# Editing a minibinder against a galactosyltransferase from Acari

The surface this binder covers is part helix and part loop. The helices present aromatic side chains among charged ones, mostly arginines, while the loops are rich in tyrosine, valine and proline. The target is glucosylceramide beta-1,4-galactosyltransferase from Acari, and the 66-residue minibinder meets it with two helices.

Target sequence: MAELERVFVHVKPGGRWTPGHCVARHRVAVIVPYRDRPDHLLIFLHHMHQFLRKQELDYGIYIIEQSAGDDFNRAKLLNVGYEVSKRLHDYNCFVFHDVDLIPENDRSIYACQEHPYHLSRCLDVYGYVPSYPTIFGGVSALREDHMQKVNGFSNVFWGWGGEDDDMSVRVRYSGYKLVHANCSIGRYIALKHEIQTPSEARYRLTRRSFFRIYKDGLNSLKYRVLDIVFRKLFTHVMVDLFQHTVAEATAPKR

Starting binder: MSPEERRRAFLRFQRRVFIAQIEKLEWVLAMRARNGLDPGDAEGRDAQAGRAEMRAELAEVEAQLQ

Here is the predicted structure of the unmutated complex.
Amino acid sequence: MAELERVFVHVKPGGRWTPGHCVARHRVAVIVPYRDRPDHLLIFLHHMHQFLRKQELDYGIYIIEQSAGDDFNRAKLLNVGYEVSKRLHDYNCFVFHDVDLIPENDRSIYACQEHPYHLSRCLDVYGYVPSYPTIFGGVSALREDHMQKVNGFSNVFWGWGGEDDDMSVRVRYSGYKLVHANCSIGRYIALKHEIQTPSEARYRLTRRSFFRIYKDGLNSLKYRVLDIVFRKLFTHVMVDLFQHTVAEATAPKR
Amino acid sequence: MSPEERRRAFLRFQRRVFIAQIEKLEWVLAMRARNGLDPGDAEGRDAQAGRAEMRAELAEVEAQLQ
Repeated sequence: MAELERVFVHVKPGGRWTPGHCVARHRVAVIVPYRDRPDHLLIFLHHMHQFLRKQELDYGIYIIEQSAGDDFNRAKLLNVGYEVSKRLHDYNCFVFHDVDLIPENDRSIYACQEHPYHLSRCLDVYGYVPSYPTIFGGVSALREDHMQKVNGFSNVFWGWGGEDDDMSVRVRYSGYKLVHANCSIGRYIALKHEIQTPSEARYRLTRRSFFRIYKDGLNSLKYRVLDIVFRKLFTHVMVDLFQHTVAEATAPKR
Repeated sequence: MSPEERRRAFLRFQRRVFIAQIEKLEWVLAMRARNGLDPGDAEGRDAQAGRAEMRAELAEVEAQLQ
């Protein structure tokens, strides 16, 4: 970390950067759900600060770290990052980004469009074969009005899988198009990690996604911010998500 | 729209969702096979079980649409 911080002397505290020579049209929060991936975080920060500065974006990197003890809840962390980053700076675009995905092409612009936008179309681990048509996982970009209309992400996906398909349903049900980067631009390296155990609940939850859109999302989001630290290369948000509270225990099982 | 028309429109949306989930799982299983992964491993079995569940949901919705 310390060596990396010396490379990026121009990055402002909290992992922020603003173009010095022009007015940025895009003010972008990069929101990263995180727990216990220090080597991936170093690779991510090294690449992304170079990558984003080349695009002349007014950006900030937000690492949203879930406390130990509960199952990892990727989508709920993304909702937290959306709310926290909004309070900290005036962003007009939110890029939801896995820490283990690295963009290969500088022409992949990290900005929002008229419709919710999926950037990580083609991964190296799959030989850059285009992913299935309704994919929305990995890296996506939404405006504030998009997030409000879909009621954000679901909060009830504990453990691996399903939350990205739930968001895909929300986007499509709200009348938006799913816009994907083409494979000449939307190419990503997937960093190696241990195989994650799929959540047994994920199919039960996803088949009921359309019933939960307006009951489970930004309007039902409950969390406790444990700390916010403006580190050199990122804003570090540490959060408790309350997997085993009474409110979370009443989530629909079927 | 009338309540009945709204209900049927919602059922047609559900059908599209289940079709898309089946297509996703078929894509996942095809990519695993291309990469030489064992279809009998835990991830392969889980994807096949998920596809079966989505096929059952699709059949139920199609029966309601008649």

All structures and binding outcomes here are computer predictions, not measurements. Each mutant carries one edit and is compared with the parent, meaning the best design so far.

## Trp27→Phe

Trp27, on the binder's first helix, lies against the target's Tyr126, Pro130, Ser131 and Tyr132 and hydrogen-bonds to the Pro130 backbone. What happens with phenylalanine here?

Prediction: The modelled interaction is about as strong as before, and the parent stays. Phenylalanine touches the same four residues without the hydrogen bond, suggesting that aromatic packing matters more than that bond.

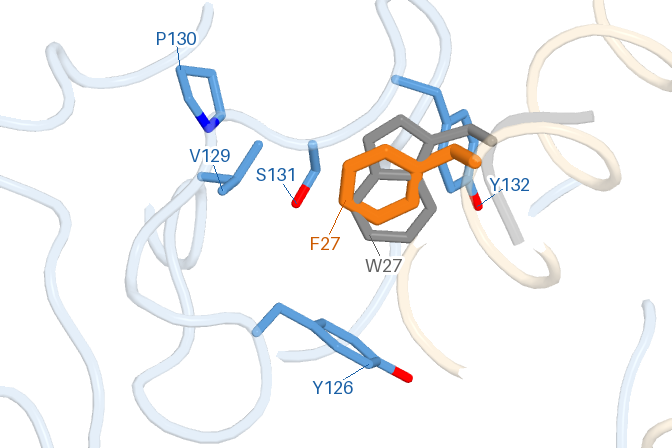
Trp27→Phe, with the old side chain in gray, the new one in orange, and target residues Tyr126, Val129, Pro130, Ser131 and Tyr132 in blue. Only one of the repeated predictions is pictured each time, with dashes for its possible hydrogen bonds; only those that persist from model to model count as bonds in the text.

## Met31→Ile

One turn along, the binder's Met31 rests on target loop residues Tyr126 and Val129. How does isoleucine compare?

Prediction: The modelled interaction gets weaker, so Met31 is kept. The mutant cannot be placed reliably on the target. Perhaps a shorter, branched side chain follows the loop less well than flexible methionine.

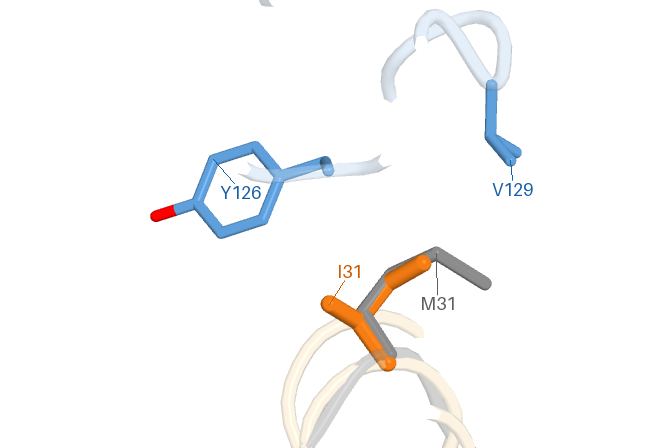
Met31→Ile beside the target's Tyr126 and Val129.

## Lys24→Glu

Lys24, on the binder's first helix, touches the target's Tyr132 and forms a salt bridge with its Asp165. What does reversing the charge do?

Prediction: Modelled strength hardly changes, and Lys24 remains. Glutamate still touches Tyr132 but puts a like charge near Asp165. The binder also loses the contact from Gln21 to Asp165 and the hydrogen bond from Asn35 to the target's Val125. The contacts do not explain why this is tolerated.

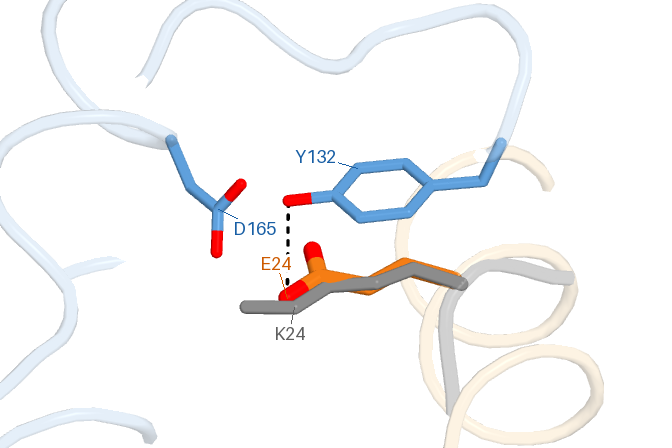
Lys24→Glu with the target's Tyr132 and Asp165.

## Val17→Ala

The binder's Val17, midway along the first helix, meets Val169 and Phe210 on the target's helices. What follows from trimming it to alanine?

Prediction: A weaker modelled interaction results, and valine stays. No dependable pose emerges, but alanine may be too small to fill the space against these hydrophobic residues.

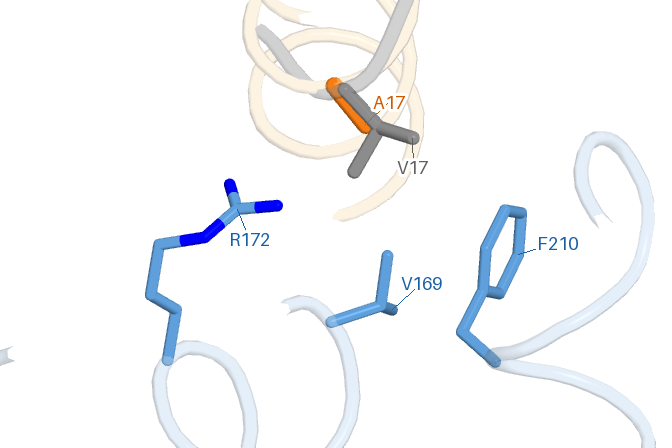
Val17→Ala near the target's Val169, Arg172 and Phe210.

## Lys24→Arg

What if the binder's Lys24, which contacts the target's Tyr132 and pairs with Asp165, becomes arginine, another positive residue?

Prediction: The modelled interaction becomes much weaker, and the edit is dropped. The mutant's placement is uncertain. Since glutamate is tolerated, the cause may be the bulk and shape of arginine's broad tip, more than charge.

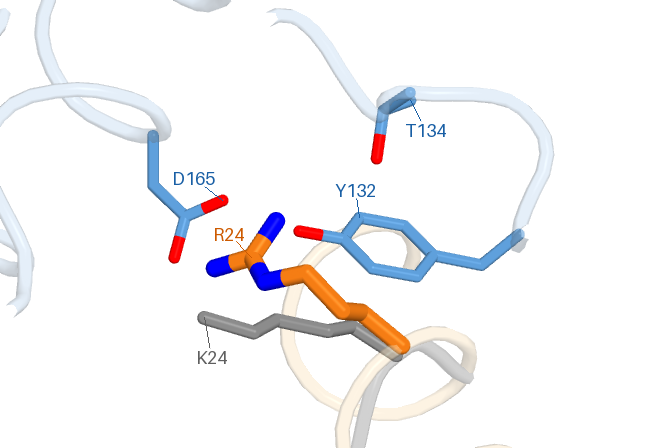
Lys24→Arg laid onto the parent's pose, with the target's Tyr132, Thr134 and Asp165.

## Phe10→Val

Early in the binder's first helix, Phe10 leans on the target's Phe210 and Phe211. How does the smaller valine fare?

Prediction: The modelled interaction holds roughly steady, leaving the parent in place. Valine reaches only Phe210, so the large ring appears to offer little net benefit.

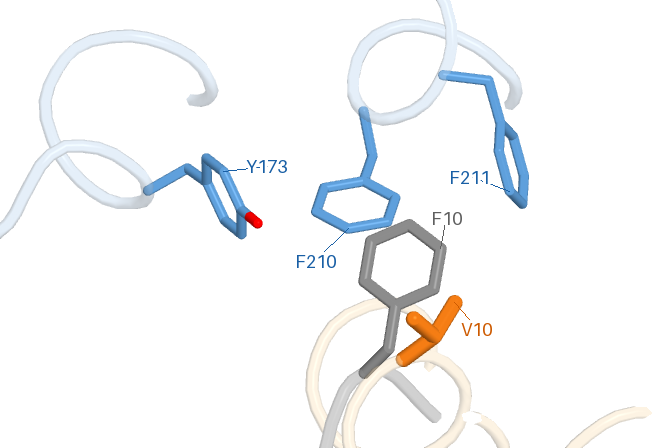
Phe10→Val with the target's Tyr173, Phe210 and Phe211.

## Lys24→Leu

The binder's Lys24 lies along the target's Tyr132 and offers its charge to Asp165. What is the effect of nonpolar leucine?

Prediction: Leucine weakens the modelled interaction and is not adopted. There is no trustworthy pose to inspect, though a branched hydrocarbon may suit the surroundings of Asp165 less than a flexible chain with a polar end.

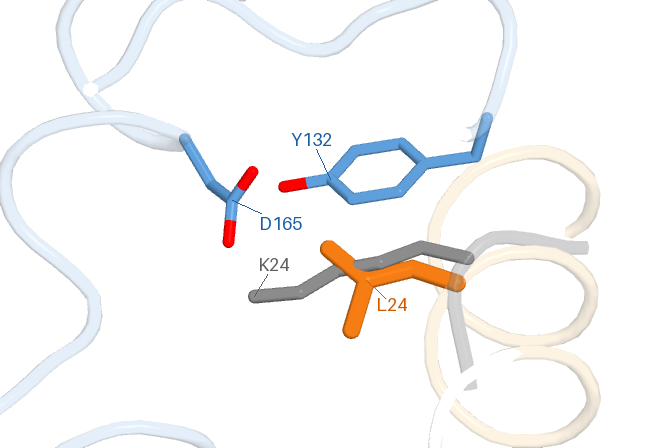
Lys24→Leu beside the target's Tyr132 and Asp165.

## Ala20→Tyr

Ala20, on the binder's first helix, sits against Thr134 in a target loop. What does tyrosine do in its place?

Prediction: The modelled interaction is far weaker, so alanine is retained. The mutant has no well-defined position on the target. A plausible reason is that the ring cannot fit where a methyl group already reaches the surface.

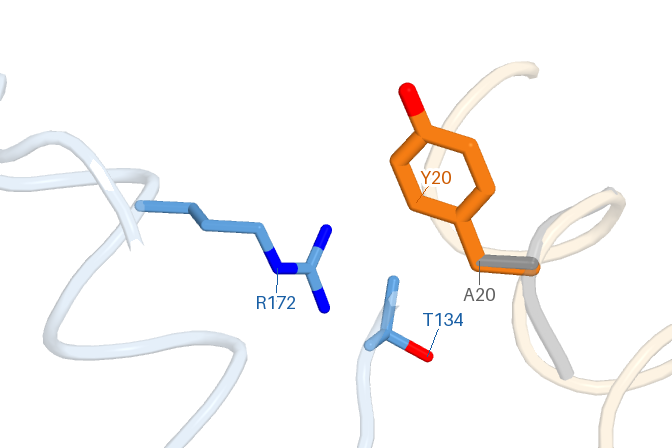
Ala20→Tyr near the target's Thr134 and Arg172.

## Asn35→Gln

Toward the end of the binder's first helix, Asn35 hydrogen-bonds to the backbone of the target's Val125. What comes of glutamine, one carbon longer?

Prediction: The modelled interaction gets stronger, and this mutant becomes the parent. Glutamine bonds to the same backbone, so the contacts alone do not explain the gain. Its extra reach may allow a more relaxed geometry.

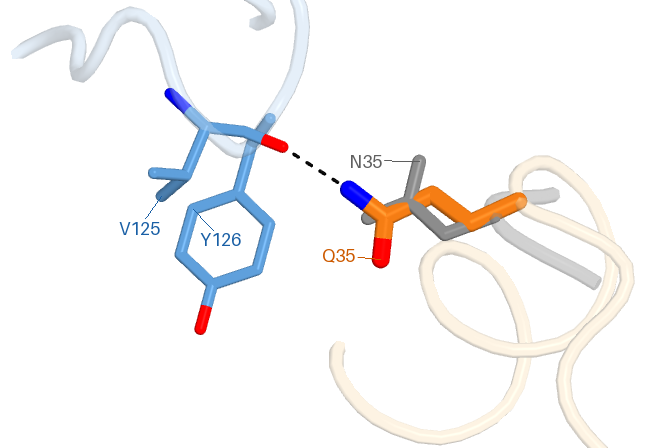
Asn35→Gln with the target's Val125 and Tyr126.

## Phe10→Ser

In the new parent's model, the binder's Phe10 touches the target's Tyr173. How does small, polar serine compare?

Prediction: A much stronger modelled interaction follows, and Ser10 is carried forward with Gln35. Serine lies against the target's Phe210. Shedding the ring may help the helix settle, but valine brought no gain, so very small size or polarity may be what counts.

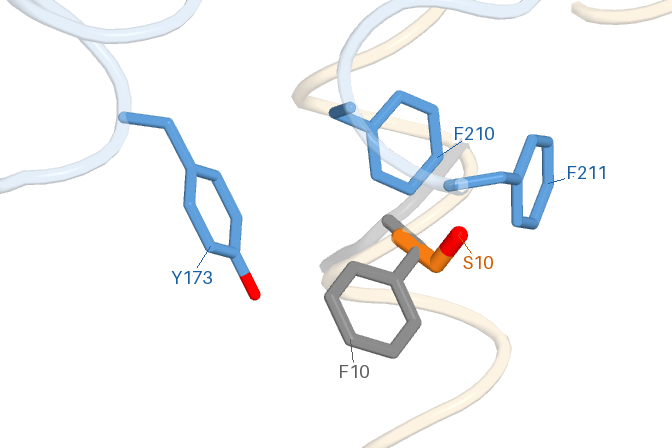
Phe10→Ser beside the target's Tyr173, Phe210 and Phe211.

## Glu23→Gln

Glu23, on the binder's first helix, only grazes the target's Pro133. Does removing its charge matter?

Prediction: There is no appreciable change in the modelled interaction, and Glu23 stays. Glutamine just brushes the target's Tyr132 and Pro133, probably too lightly to have much influence.

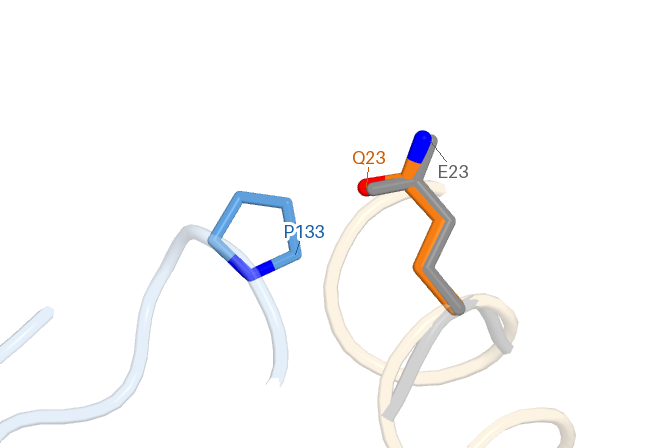
Glu23→Gln near the target's Pro133.

## Ser10→Met

The binder's Ser10 now contacts the target's Phe210. What happens with long, hydrophobic methionine?

Prediction: The modelled interaction weakens, so the parent keeps serine. Methionine also touches Phe210, leaving the difference unexplained by contacts, although it fits a preference for a small, polar residue.

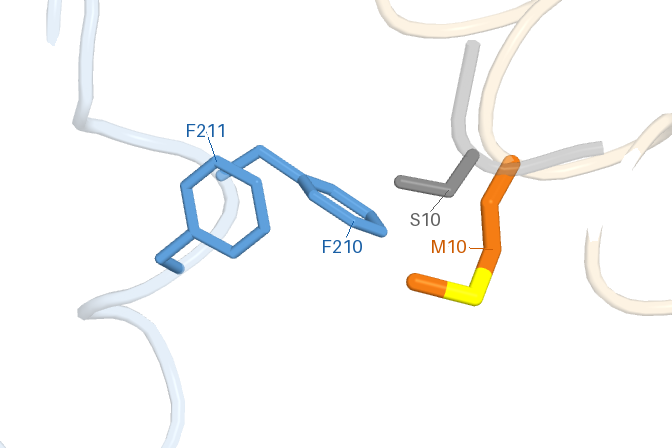
Ser10→Met with the target's Phe210 and Phe211.

## Met54→Thr

On the binder's second helix, Met54 rests against the target's Tyr203 and Arg207. What does threonine change?

Prediction: Threonine strengthens the modelled interaction and joins Ser10 and Gln35 in the parent. It touches Arg207 and hydrogen-bonds to it. The binder's Gln21 leaves the target's Asp165 to contact Arg207 and bond to the Tyr203 backbone, while the binder's Glu57 loses its packing against Arg207 and gains a salt bridge with the target's Arg208. The shorter, hydroxyl-bearing side chain may allow this wider polar network to form.

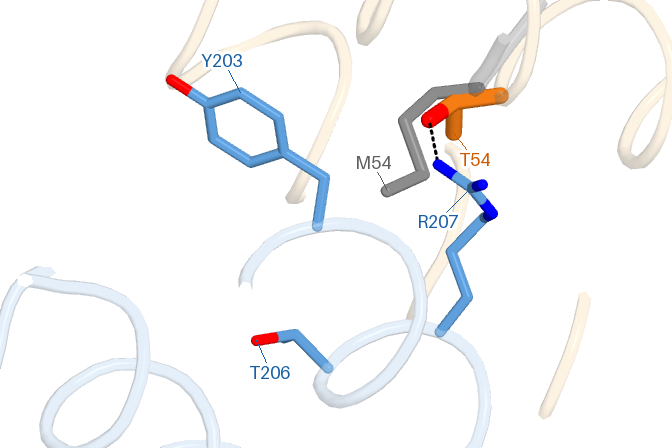
Met54→Thr beside the target's Tyr203, Thr206 and Arg207.

## Gln35→Met

The binder's Gln35 donates a hydrogen bond to the target's Val125 backbone. How does methionine, similar in length, fare?

Prediction: The modelled interaction is essentially unchanged, and glutamine remains. Methionine gives up the bond and lies against the target's Tyr126, so one contact may compensate for the other.

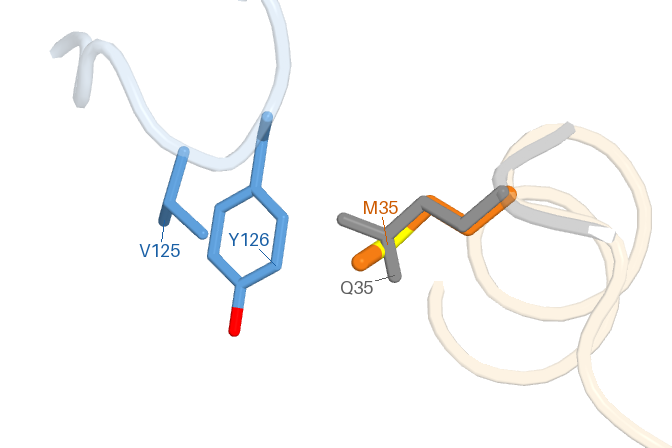
Gln35→Met near the target's Val125 and Tyr126.

## Gln21→Phe

Gln21, on the binder's first helix, now bonds to the target's Tyr203 backbone and touches Arg207. What if it becomes phenylalanine?

Prediction: Mutant and parent are about level in modelled strength, so Gln21 is kept. The ring spreads over the target's Tyr203, Thr206 and Arg207, which plausibly offsets the lost hydrogen bond.

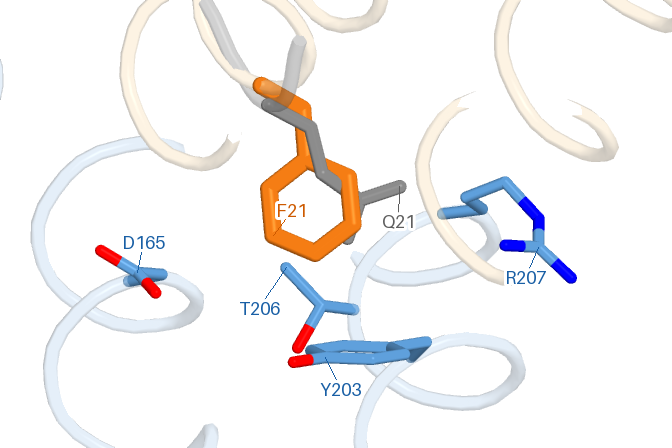
Gln21→Phe with the target's Asp165, Tyr203, Thr206 and Arg207.

## Lys24→Phe

The binder's Lys24 still touches the target's Tyr132 and forms its salt bridge with Asp165. What does an aromatic ring do here?

Prediction: With phenylalanine the modelled interaction gets weaker, and lysine stays. The ring meets the target's Tyr132 and Tyr203 but loses Asp165. Given the glutamate result, the missing salt bridge is unlikely to be the whole reason. The site seems to prefer a flexible chain with a compact polar tip.

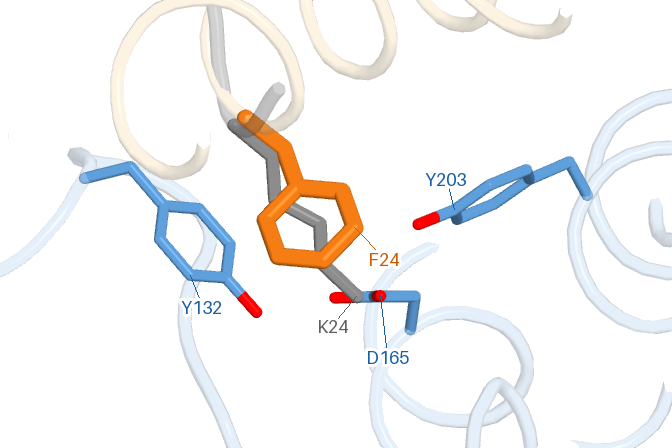
Lys24→Phe beside the target's Tyr132, Asp165 and Tyr203.

## Phe10→Ser, Asn35→Gln and Met54→Thr together

The best design carries these three edits. Its modelled interaction is much stronger than the starting binder's, and its interface is predicted with confidence.

Final binder: MSPEERRRASLRFQRRVFIAQIEKLEWVLAMRARQGLDPGDAEGRDAQAGRAETRAELAEVEAQLQ

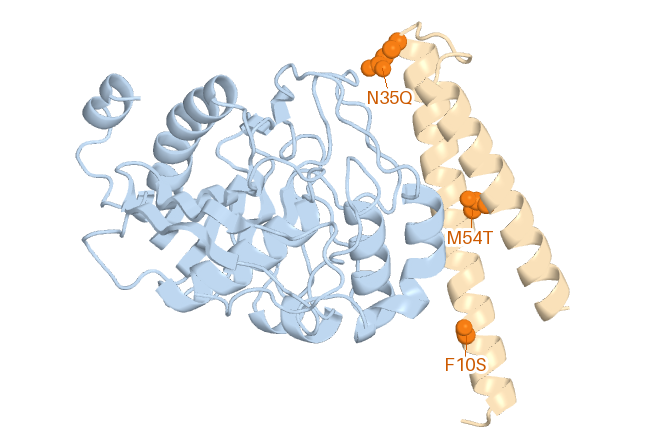
The whole final complex, with the target in pale blue, the binder in pale orange and the side chains that differ from the start as orange spheres.

## What does this target want from a binder?

The predictions favor a first helix that lays hydrophobic side chains across both parts of the site. The binder's Phe13 and Val17 cover the helical patch around the target's Val169 and Phe210, while Trp27 and Met31 cover the loop around Tyr126. Phe18 and Leu25 meet the target's Arg207 and Tyr203, though, like Phe13, they are untested by edits. Binder position 27 accepts either tryptophan or phenylalanine.

Elsewhere on the binder, the predictions favor serine at 10, little bulk at 20, and the reach of glutamine or methionine at 35. Position 24 does best with lysine or glutamate, and 21 takes glutamine or phenylalanine. On the second helix, Thr54 bonds to the target's Arg207, and the untested acidic residues Asp46, Glu53 and Glu57 pair with the target's arginines at 202, 207 and 208.

The predictions disfavor tyrosine at 20 and arginine at 24 most strongly. They also argue against leucine or phenylalanine at 24, alanine at 17, isoleucine at 31, and hydrophobic side chains in place of serine at 10.